# Side-chain substitutions in a minibinder against a Verrucomicrobiales glycosyltransferase

The site on this target, a family 2 glycosyltransferase from Verrucomicrobiales, poses a problem of mixed chemistry. Its helices place aromatic and aliphatic side chains beside arginines, its strands carry further basic residues, and its C-terminal tail is rich in glycine, alanine and proline. A binder has to cover nonpolar surface while accommodating the charges next to it. All structures and outcomes described here are computed rather than measured.

Target sequence: MLGEARTLPGVTVVIPVYNYASYLAEAIRSALTQEYSGKLEVLVVDDGSTDESPSVIASFGSAISSHRQPNAGLSAARNTGMRLATHDLVVFLDADDLLEPTCVQELVGARQPLPDEKKEPVVIGSRGRMIDANGAFLSELASDLDGRVERFEVSDFILRNRFAPIVLADRRVLLGLEGFDTKLPASEDRDMWIRAATVGPVVLVHRALHRKRDHGANMSRHAERQTSCILRVLEKAKQQSGIPLNSRVWAEAEAVCLFQSARMYLAAGERKMAIKQCVRSLRRAWWLSCTQEVGYPAGFRARFLLLQLGRALGFGKAPAATGGDGKEGNWTPVNLKTR

The starting design is a 94-residue minibinder with four helices: DDDDKYSPLFRELLADDDDEEDTEDDKKAKKFLRKQAAAIEWAFLSVDYKALRKIIRVIENYLDRNPKLARVLERFLRRLRRMVDFEFYGDYYF

In silico complex, binder last:
């Protein structure tokens, strides 16, 4: 279209950092090397690091902007980045993650008014891949990355999160909603997307545009923290989302959260807690109408419970896979135990 | 063939993408995969990632020895690997 010589919008990549010097340079370089023709600012918000992060920041000189604050947490650092950004569009990038080279260009390109609305998306997420501490891929590239843009409703984020917090957003909209909630130690992104979806379109581009690093956390402590934070986010959303309190989505979202907790406890070797959380899930919603949305087929939670009760009593054993010769596979294993 | 005796999870892994009739190779591939159904179901219900990796290797080895079966076996493997990735990484499906 020869007549569309519009100036591309400026974008600020906001990189909050706290004690991640070993990854920070890669994150900054992935932002600086974006294949984007518009104005691009890279802003690093140092949340009071005590490691070599300040030295890494200094080594980039005038190529980046930076701001140092007393430690106040990830949400506070992201909010500071939004306030100090020179451009209205921001891309959030954690200090241990990476952007693919076309990320900014493709996210900006997805900022088109939706067909039934005269409003551009206010938050645009994307698909991505997991990497380990050394940058090796932990996940397969999905076969359905067709570039389509999928709109999510508030209730979709109530049921589950939909994308990593590596998004393009209009900072004026997010700051008008008072930014990321600094009182949430986890799930702050899901909370932000729920609130954003009440005021404008929130969409996902089906392209792999980022790499999210997995550090391997203690699964049982992670399960408890994530469960409590998600339940707090849901209680907050009951006050703010406009979804009626008698909607079934609340019971289903809580039941899904509790069952995910059960599976995390089991993966951590905590069978007794896994059984407890599965029972809580079934009590909250004894059946789910959202099975396709959450990936749990009908009856899956009941079968989980029965198997784990039997195992706790010393019954049952793994069926053997049949027809194999026992040789190692050709697939390079993803390290599924290091979450 | 009566797939009602297999779990909904296994049926989803085995499902066809189109309305094309199965070839004889497709039927052979599906017969092999049905033998894995109990192990797959148990591994997912147990959150047993070692068992899941072992099952994947069994299917990969079978595919290596039977490349004519790739249409069904590769599709099943892609879906199985993706379910494992989603289960492990949760809401950040990649």
């Amino acid at each position: 279209m020869l007549g569309e010589a519009r100036t591309l919008p400026g974008v600020t990549v906001v990189i909050p950092v706290y004690n991640y010097a070993s990854y920070l340079a890669e994150a900054i370089r992935s932002a600086l090397t974006q294949e984007y023709s518009g104005k691009l600012e890279v802003l690093v918000v140092d949340d009071g690091s005590t490691d070599e992060s300040p030295s890494v920041i200094a080594s980039f000189g005038s190529a980046i902007s930076s701001h140092r604050q007393p430690n106040a947490g990830l949400s506070a650092a992201r909010n500071t980045g939004m306030r100090l950004a020179t451009h209205d569009l921001v891309v959030f990038l954690d200090a241990d993650d990476l952007l693919e080279p076309t990320c900014v260009q493709e996210l900006v390109g997805a900022r088109q008014p939706l067909p039934d609305e005269k409003k551009e998306p206010v938050v645009i997420g994307s698909r991505g891949r997991m990497i380990d501490a050394n940058g090796a891929f932990l996940s397969e590239l999905a076969s359905d990355l067709d570039g389509r843009v999928e709109r999510f409703e508030v209730s979709d984020f109530i049921l589950r999160n939909r994308f990593a917090p590596i998004v393009l957003a209009d900072r004026r909209v997010l700051l008008g909603l008072e930014g990321f909630d600094t009182k949430l130690p986890a799930s702050e992104d899901r909370d932000m997307w729920i609130r954003a979806a009440t005021v404008g379109p929130v969409v996902l581009v089906h392209r792999a545009l980022h790499r999210k690093r997995d550090h391997g956390a203690n699964m049982s402590r992670h399960a408890e923290r994530q469960t409590s934070c998600i339940l707090r986010v849901l209680e907050k959303a009951k006050q703010q989302s406009g979804i009626p309190l008698n909607s079934r989505v609340w019971a289903e979202a809580e039941a899904v959260c509790l069952f995910q907790s059960a599976r995390m406890y089991l993966a951590a070797g905590e069978r007794k807690m896994a059984i407890k959380q599965c029972v809580r899930s079934l009590r909250r919603a004894w059946w789910l109408s959202c099975t396709q949305e959450v990936g749990y087929p009908a009856g899956f939670r009941a079968r989980f419970l029965l198997l784990q009760l039997g195992r706790a009593l010393g019954f049952g054993k793994a069926p053997a896979a049949t027809g194999g010769d026992g040789k190692e596979g050709n697939w390079t294993p993803v390290n599924l135990k290091t979450r | 063939d009566d797939d009602d005796k297999y779990s909904p999870l296994f049926r989803e892994l085995l499902a066809d993408d189109d309305d094309e009739e199965d070839t004889e190779d497709d039927k052979k591939a599906k017969k092999f995969l049905r033998k894995q159904a109990a192990a797959i179901e148990w591994a997912f219900l147990s959150v047993d990632y070692k068992a899941l990796r072992k099952i994947i290797r069994v299917i990969e080895n079978y595919l290596d020895r039977n490349p004519k079966l790739a249409r069904v076996l590769e599709r099943f493997l892609r879906r199985l690997r993706r379910m494992v990735d989603f289960e492990f990484y949760g809401d950040y499906y990649f």

Each design is made from, and compared with, the best one so far, called the working design. All substitutions are in the binder.

1. For K54Q, the computed binding to the target is essentially unaltered. Lys54, in binder helix 3, has no steady target contact, whereas the neutral Gln54 rests against Val334 in the target's tail. Binder Tyr62 and Tyr93 also gain contacts, but these bring no evident benefit, and the starting design remains the working design.

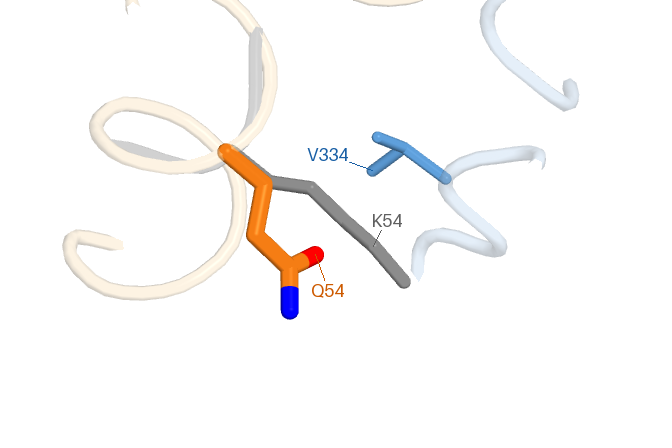
K54Q near target Val334, with the old binder laid onto the new pose; in close-ups the old side chain is gray, the new one orange and target residues blue. The close-ups each come from a single predicted structure, whose polar contacts are dashed; the discussion ignores those that don't recur across predictions.

2. Following A39L, predicted binding is about the same. Ala39, in binder helix 2, lies against target Pro319, and the larger leucine also reaches Trp331, Pro333 and Leu336 of the tail. The pose shifts, however, and binder Gln36 loses its hydrogen bond to the backbone of target Thr322, which may offset the added packing. Ala39 stays.

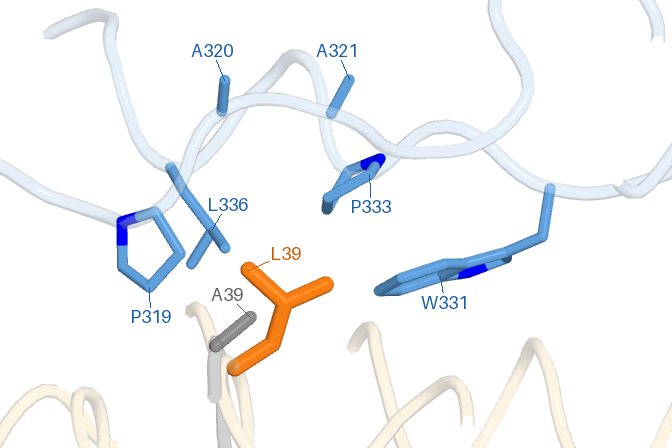
A39L with target Pro319, Ala320, Ala321, Trp331, Pro333 and Leu336.

3. Y49T appears to have little effect on modelled binding. Tyr49, in binder helix 3, only grazes target Ala267, and the shorter threonine makes no steady contact. The ring seems to contribute little here, and the working design is unchanged.

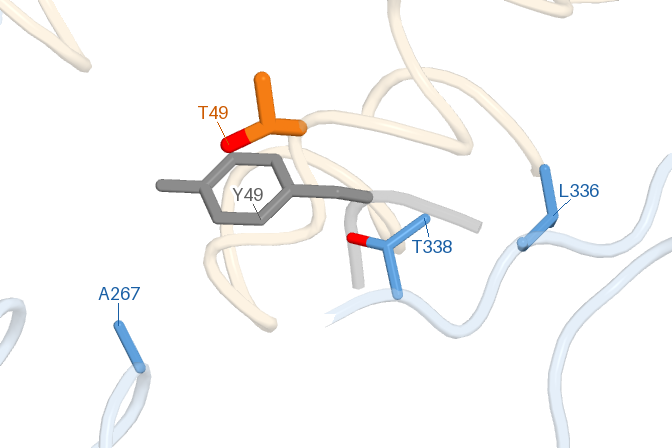
Y49T with target Ala267, Leu336 and Thr338.

4. If P8Q/E41Q/R53M/Y92L is introduced, binding is expected to weaken. Tyr92, in binder helix 4, contacts target Phe163, Ala164, Pro165 and Lys212 and hydrogen-bonds to Asp189. Leucine has no hydroxyl to offer and touches only Met130 and Lys212. In helix 2, Gln41 gives up the salt bridge from Glu41 to target Arg303. As the pose shifts, Gln8 in helix 1 settles on target Pro297, and Met53 in helix 3 reaches Trp331 and Pro333. The losses may outweigh these gains, but no one substitution can be blamed. The set is discarded.

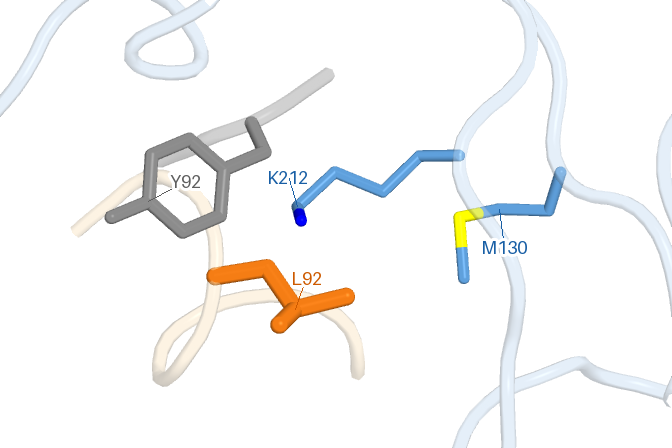
Y92L with target Met130 and Lys212, the old binder laid onto the new pose.

5. L45I/S46I/Y89L/D91P is predicted to bind far more loosely than the working design, and in a different pose. Leu45, in binder helix 2, originally sits among target Phe300, Arg303, Phe304 and Leu307, with a backbone hydrogen bond to Gln308. Ile45 instead lies by Arg263, Tyr296 and Pro297, while Ile46 takes over Phe304 and Leu307. In helix 4, Leu89 leaves target Met130 for a backbone hydrogen bond to Arg263, and Pro91 loses the contact with Asn161. Both β-branching and proline can strain a helix, although their effects are not separated here. None is kept.

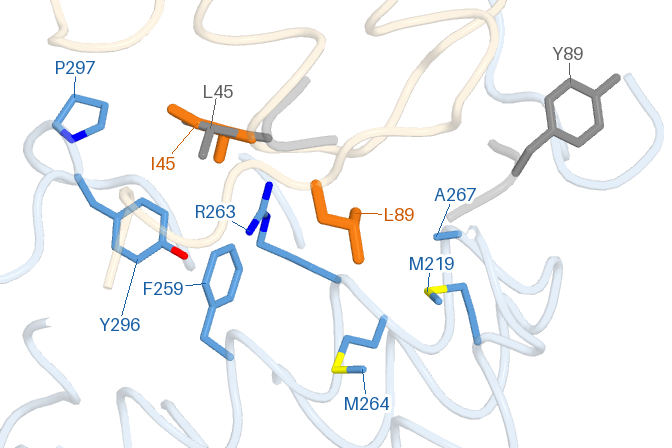
L45I and Y89L with target residues including Arg263, Tyr296 and Pro297, the old binder laid onto the new pose.

6. For L9A/F32D/R57E/R82P, the computed binding is much weaker. No reliable pose emerges, so new contacts cannot be described. Alanine shortens binder Leu9, which covers target Phe300 from helix 1. Phe32 only brushes the target's tail, Arg57 has no steady partner, and Arg82 lightly touches target Ser143 and Asp144. Lost nonpolar packing, added negative charge and a proline within helix 4 are all possible causes. The working design stands.

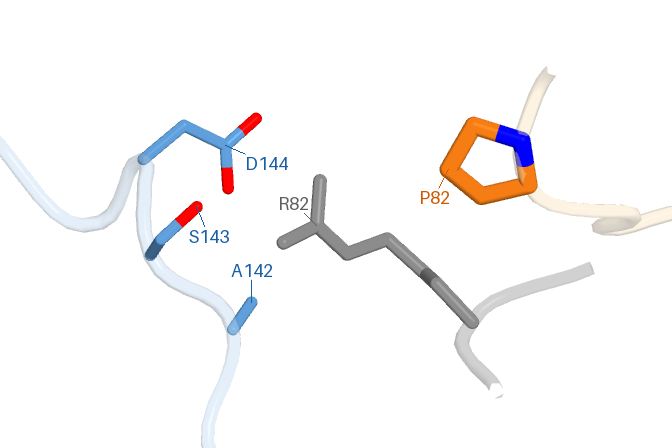
R82P with target Ala142, Ser143 and Asp144, the variant laid onto the earlier design's pose.

7. Following E87F, predicted binding is enhanced. Glu87, in binder helix 4, forms a salt bridge with target Arg263. Phe87 still lies against that arginine, now hydrogen-bonds to it through the backbone, and extends to target Tyr296 and Phe300. Elsewhere, binder Phe44 loses its own backbone bond to Arg263, and Tyr62 meets target Gly324. A plausible reading is that this partly aromatic site suits an uncharged residue better than a carboxylate, which is costly to strip of water. This becomes the working design.

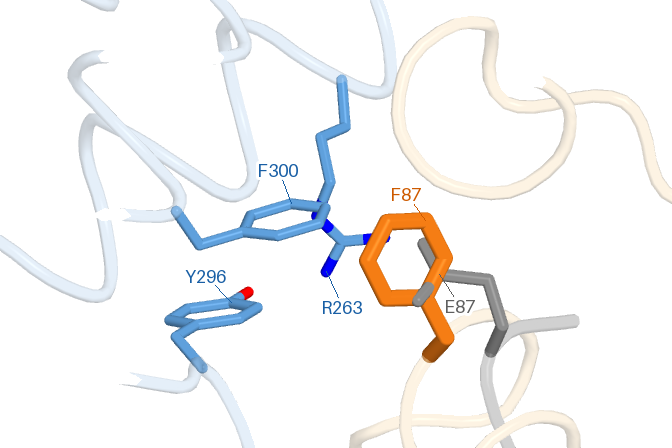
E87F with target Arg263, Tyr296 and Phe300.

8. Q36N/S46N/V84H/F87Q appears to leave modelled binding about where it is. Gln87 loses the packing on target Tyr296 and Phe300, but keeps the backbone bond to Arg263 and adds side-chain hydrogen bonding to it. Asn46 hydrogen-bonds to target Gln308 and Arg311, which serine hardly reaches, while binder Trp42 loses contact with Leu307, Arg311 and Gly316. Asn36 preserves the bond to target Thr322, and position 84 stays clear of the target. A ring at position 87 is thus dispensable in this combination, perhaps because polar contacts compensate. The working design keeps Phe87 and takes none of these changes.

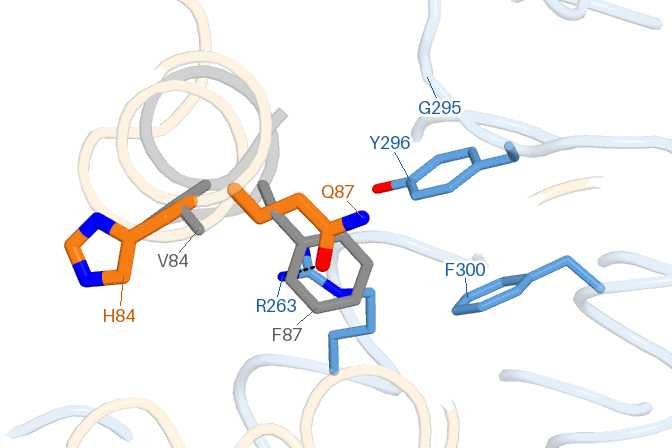
F87Q and V84H with target Arg263, Gly295, Tyr296 and Phe300.

9. If I55V is introduced, binding is expected to stay about the same. Either side chain, in binder helix 3, only skims target Ala321. The pose shifts, so that binder Tyr49 and Arg53 meet target Trp331 while Phe32 and Tyr62 leave Gly324. These tail contacts seem interchangeable, and Ile55 is retained.

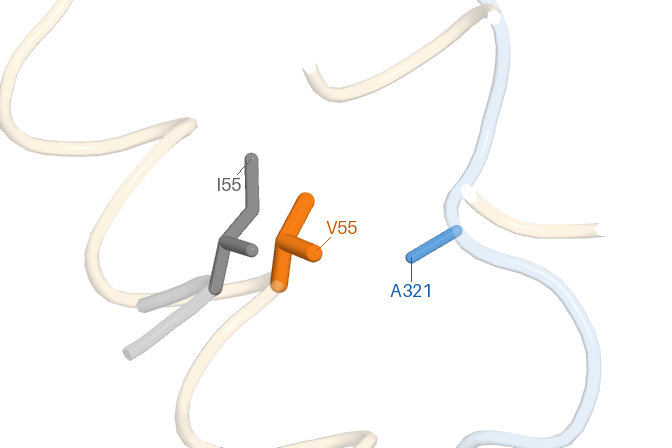
I55V with target Ala321.

10. F32L/Q36N/E60D/Y62F is predicted to bind far less tightly than the working design. Binder Phe32 and Tyr62 both rest on target Gly324, whereas Leu32 just touches Trp331 and Phe62 lies against it. Asn36 keeps the bond to target Thr322, and Asp60 avoids the close approach of Glu60 to the like-charged target Glu140. Elsewhere, binder Trp42 loses target Arg311 and Gly316, and Arg82 loses a salt bridge to Asp144. Design 8 tolerates similar losses at Trp42, so the contacts do not readily explain so large a decline. The set is dropped.

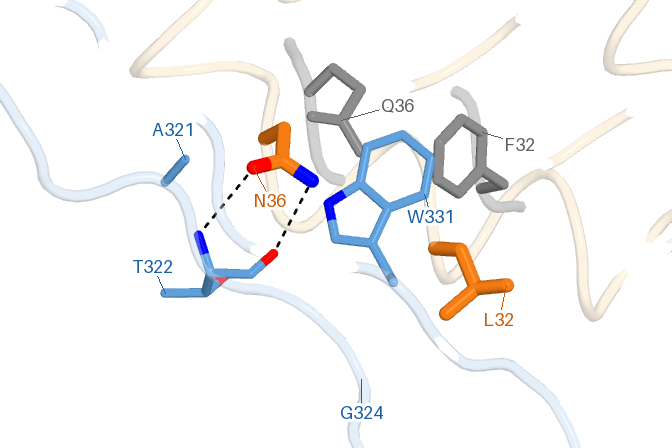
Q36N and F32L with target Ala321, Thr322, Gly324 and Trp331.

11. For A38Q/F44T/R57Q/R81F, the computed binding is much weaker. In binder helix 2, Gln38 still touches target Pro319 and Thr44 still touches Phe300, but threonine offers far less nonpolar surface than phenylalanine. Binder Leu9 also loses Phe300. Gln57 and Phe81 lie closer than the arginines to target Trp331 and Glu140, respectively, although a phenyl ring cannot complement the glutamate's charge. Poorer coverage of Phe300 is one possible cause, not tested alone. The working design is unchanged.

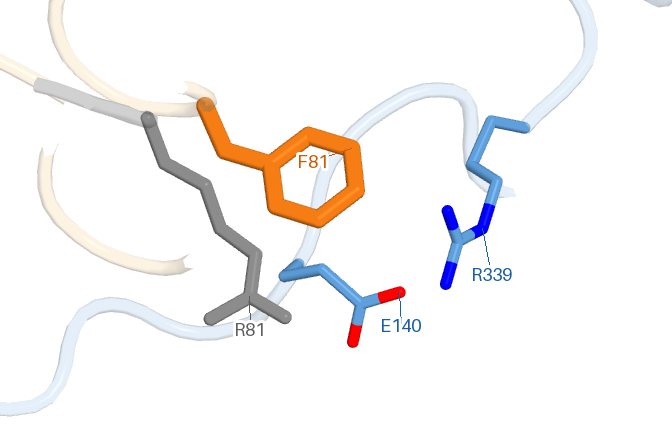
R81F with target Glu140 and Arg339.

12. Following F32L, predicted binding is essentially unaltered. Leu32, in binder helix 2, gives up the ring's contact with target Gly324. The pose shifts, and binder Gln36, Ala39 and Tyr62 also lose tail contacts, apparently at little cost. F32L alone therefore does not account for the decline in design 10. Phe32 stays.

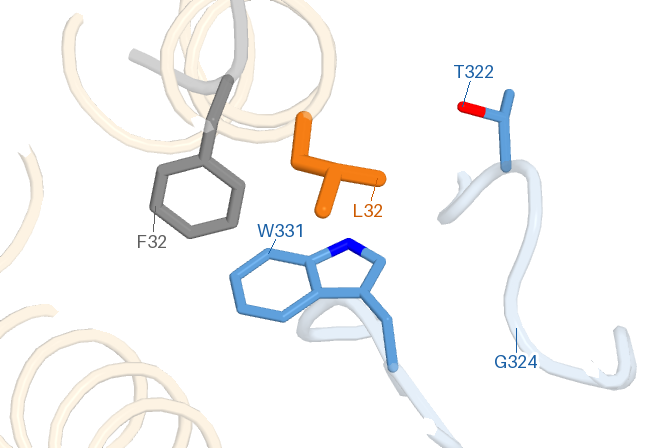
F32L with target Thr322, Gly324 and Trp331.

13. E41Q appears to make little difference to modelled binding. The neutral amide in binder helix 2 only grazes target Arg303, so the salt bridge is lost. Binder Lys54 meanwhile gains target Trp331, and Tyr92 loses Phe163. The ion pair seems to contribute little, which suggests that its loss is not the sole cause in design 4, although that design has Glu87. Glu41 is retained.

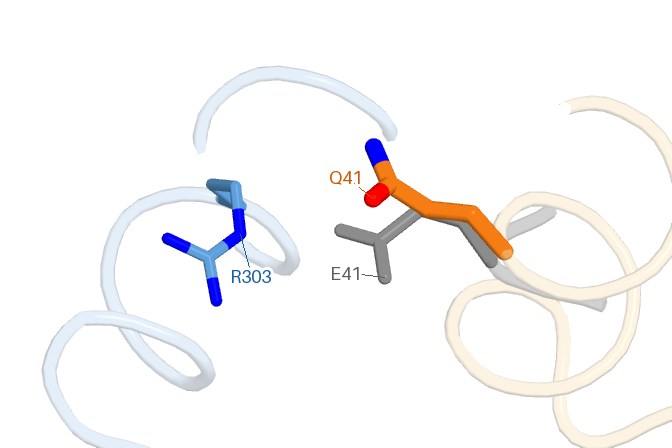
E41Q with target Arg303.

14. If R57W is introduced, binding is expected to remain much the same. Arg57, in binder helix 3, brushes target Trp331, whereas the indole lies along Lys327, Glu328 and Gly329. This polar, probably mobile stretch may offer a large ring little reward. In helix 4, Asp85 and Asp91 gain hydrogen bonds to the target while Tyr92 loses packing on Pro165. The substitution is not adopted.

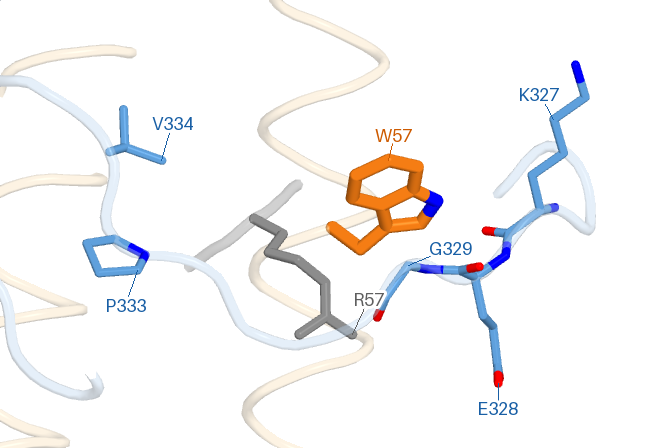
R57W with target Lys327, Glu328, Gly329, Pro333 and Val334.

15. Q36N/R81K/Y93F/F94Y is predicted to bind more tightly than the working design. The binder's terminal rings largely trade partners on the target's strands. Tyr93 contacts Arg127, Leu204 and His206 and shares a backbone bond with Arg162, whereas Phe93 lies on Gly128 and Arg129. Phe94 covers those two residues, Met130 and Lys212, whereas Tyr94 rests on Arg127. Lys81 sits more closely against target Glu140, a suitable neighbor for its positive charge, and binder Asp85 gains a hydrogen bond to that residue's backbone. Asn36 keeps the bond to target Thr322, while binder Tyr92 loses Phe163 and Pro165. The contacts give no clear explanation, and no substitution can be credited alone. All four are kept.

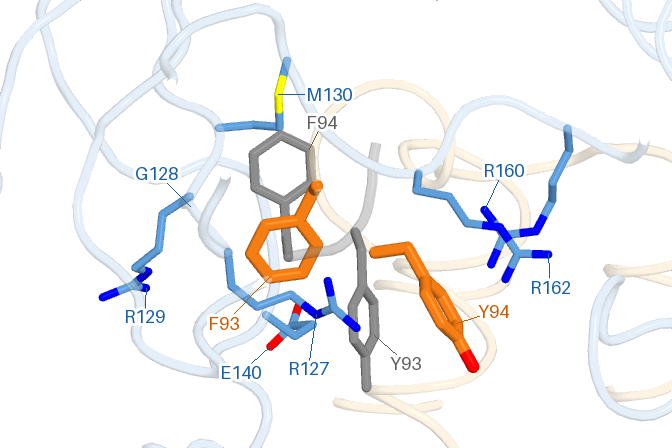
Y93F and F94Y with target Arg127, Gly128, Arg129, Met130, Glu140, Arg160 and Arg162.

Design 15 is the best overall, carrying Q36N/R81K/E87F/Y93F/F94Y relative to the start. Its modelled interface is confident, and its predicted binding is far better than that of the starting design.

Final sequence: DDDDKYSPLFRELLADDDDEEDTEDDKKAKKFLRKNAAAIEWAFLSVDYKALRKIIRVIENYLDRNPKLARVLERFLRRLKRMVDFFFYGDYFY

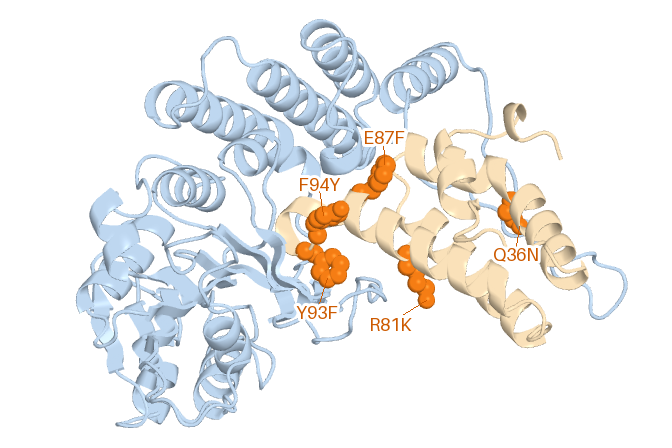
The final complex, with the target pale blue, the binder pale orange and side chains that differ from the start as orange spheres.

The predictions favor a binder that covers the target's helical patch around Phe300, Phe304 and Leu307 with sizeable nonpolar side chains. Binder Leu9, Phe44 and Leu45 do this, while Trp42 bridges Leu307 and Arg311 to the start of the tail, although none is tested alone. The clearest preference is at binder position 87, for an uncharged residue whose backbone bonds to target Arg263. Phenylalanine improves on glutamate there, and glutamine is tolerated alongside other changes. At the binder's C terminus, the favored design places aromatic residues at positions 92 to 94 against target Arg127 to Met130 and Lys212, with Lys81 and Asp85 beside target Glu140.

The predictions show little reward for extra packing on the target's tail, and little dependence on the salt bridge to Arg303. They disfavor combinations that put proline in helix 4, shrink binder Leu9, Phe44 or Tyr92, or displace Leu45. They also disfavor changing binder positions 32, 36, 60 and 62 together as in design 10. These cautions apply to the combinations, since the responsible substitutions are not isolated.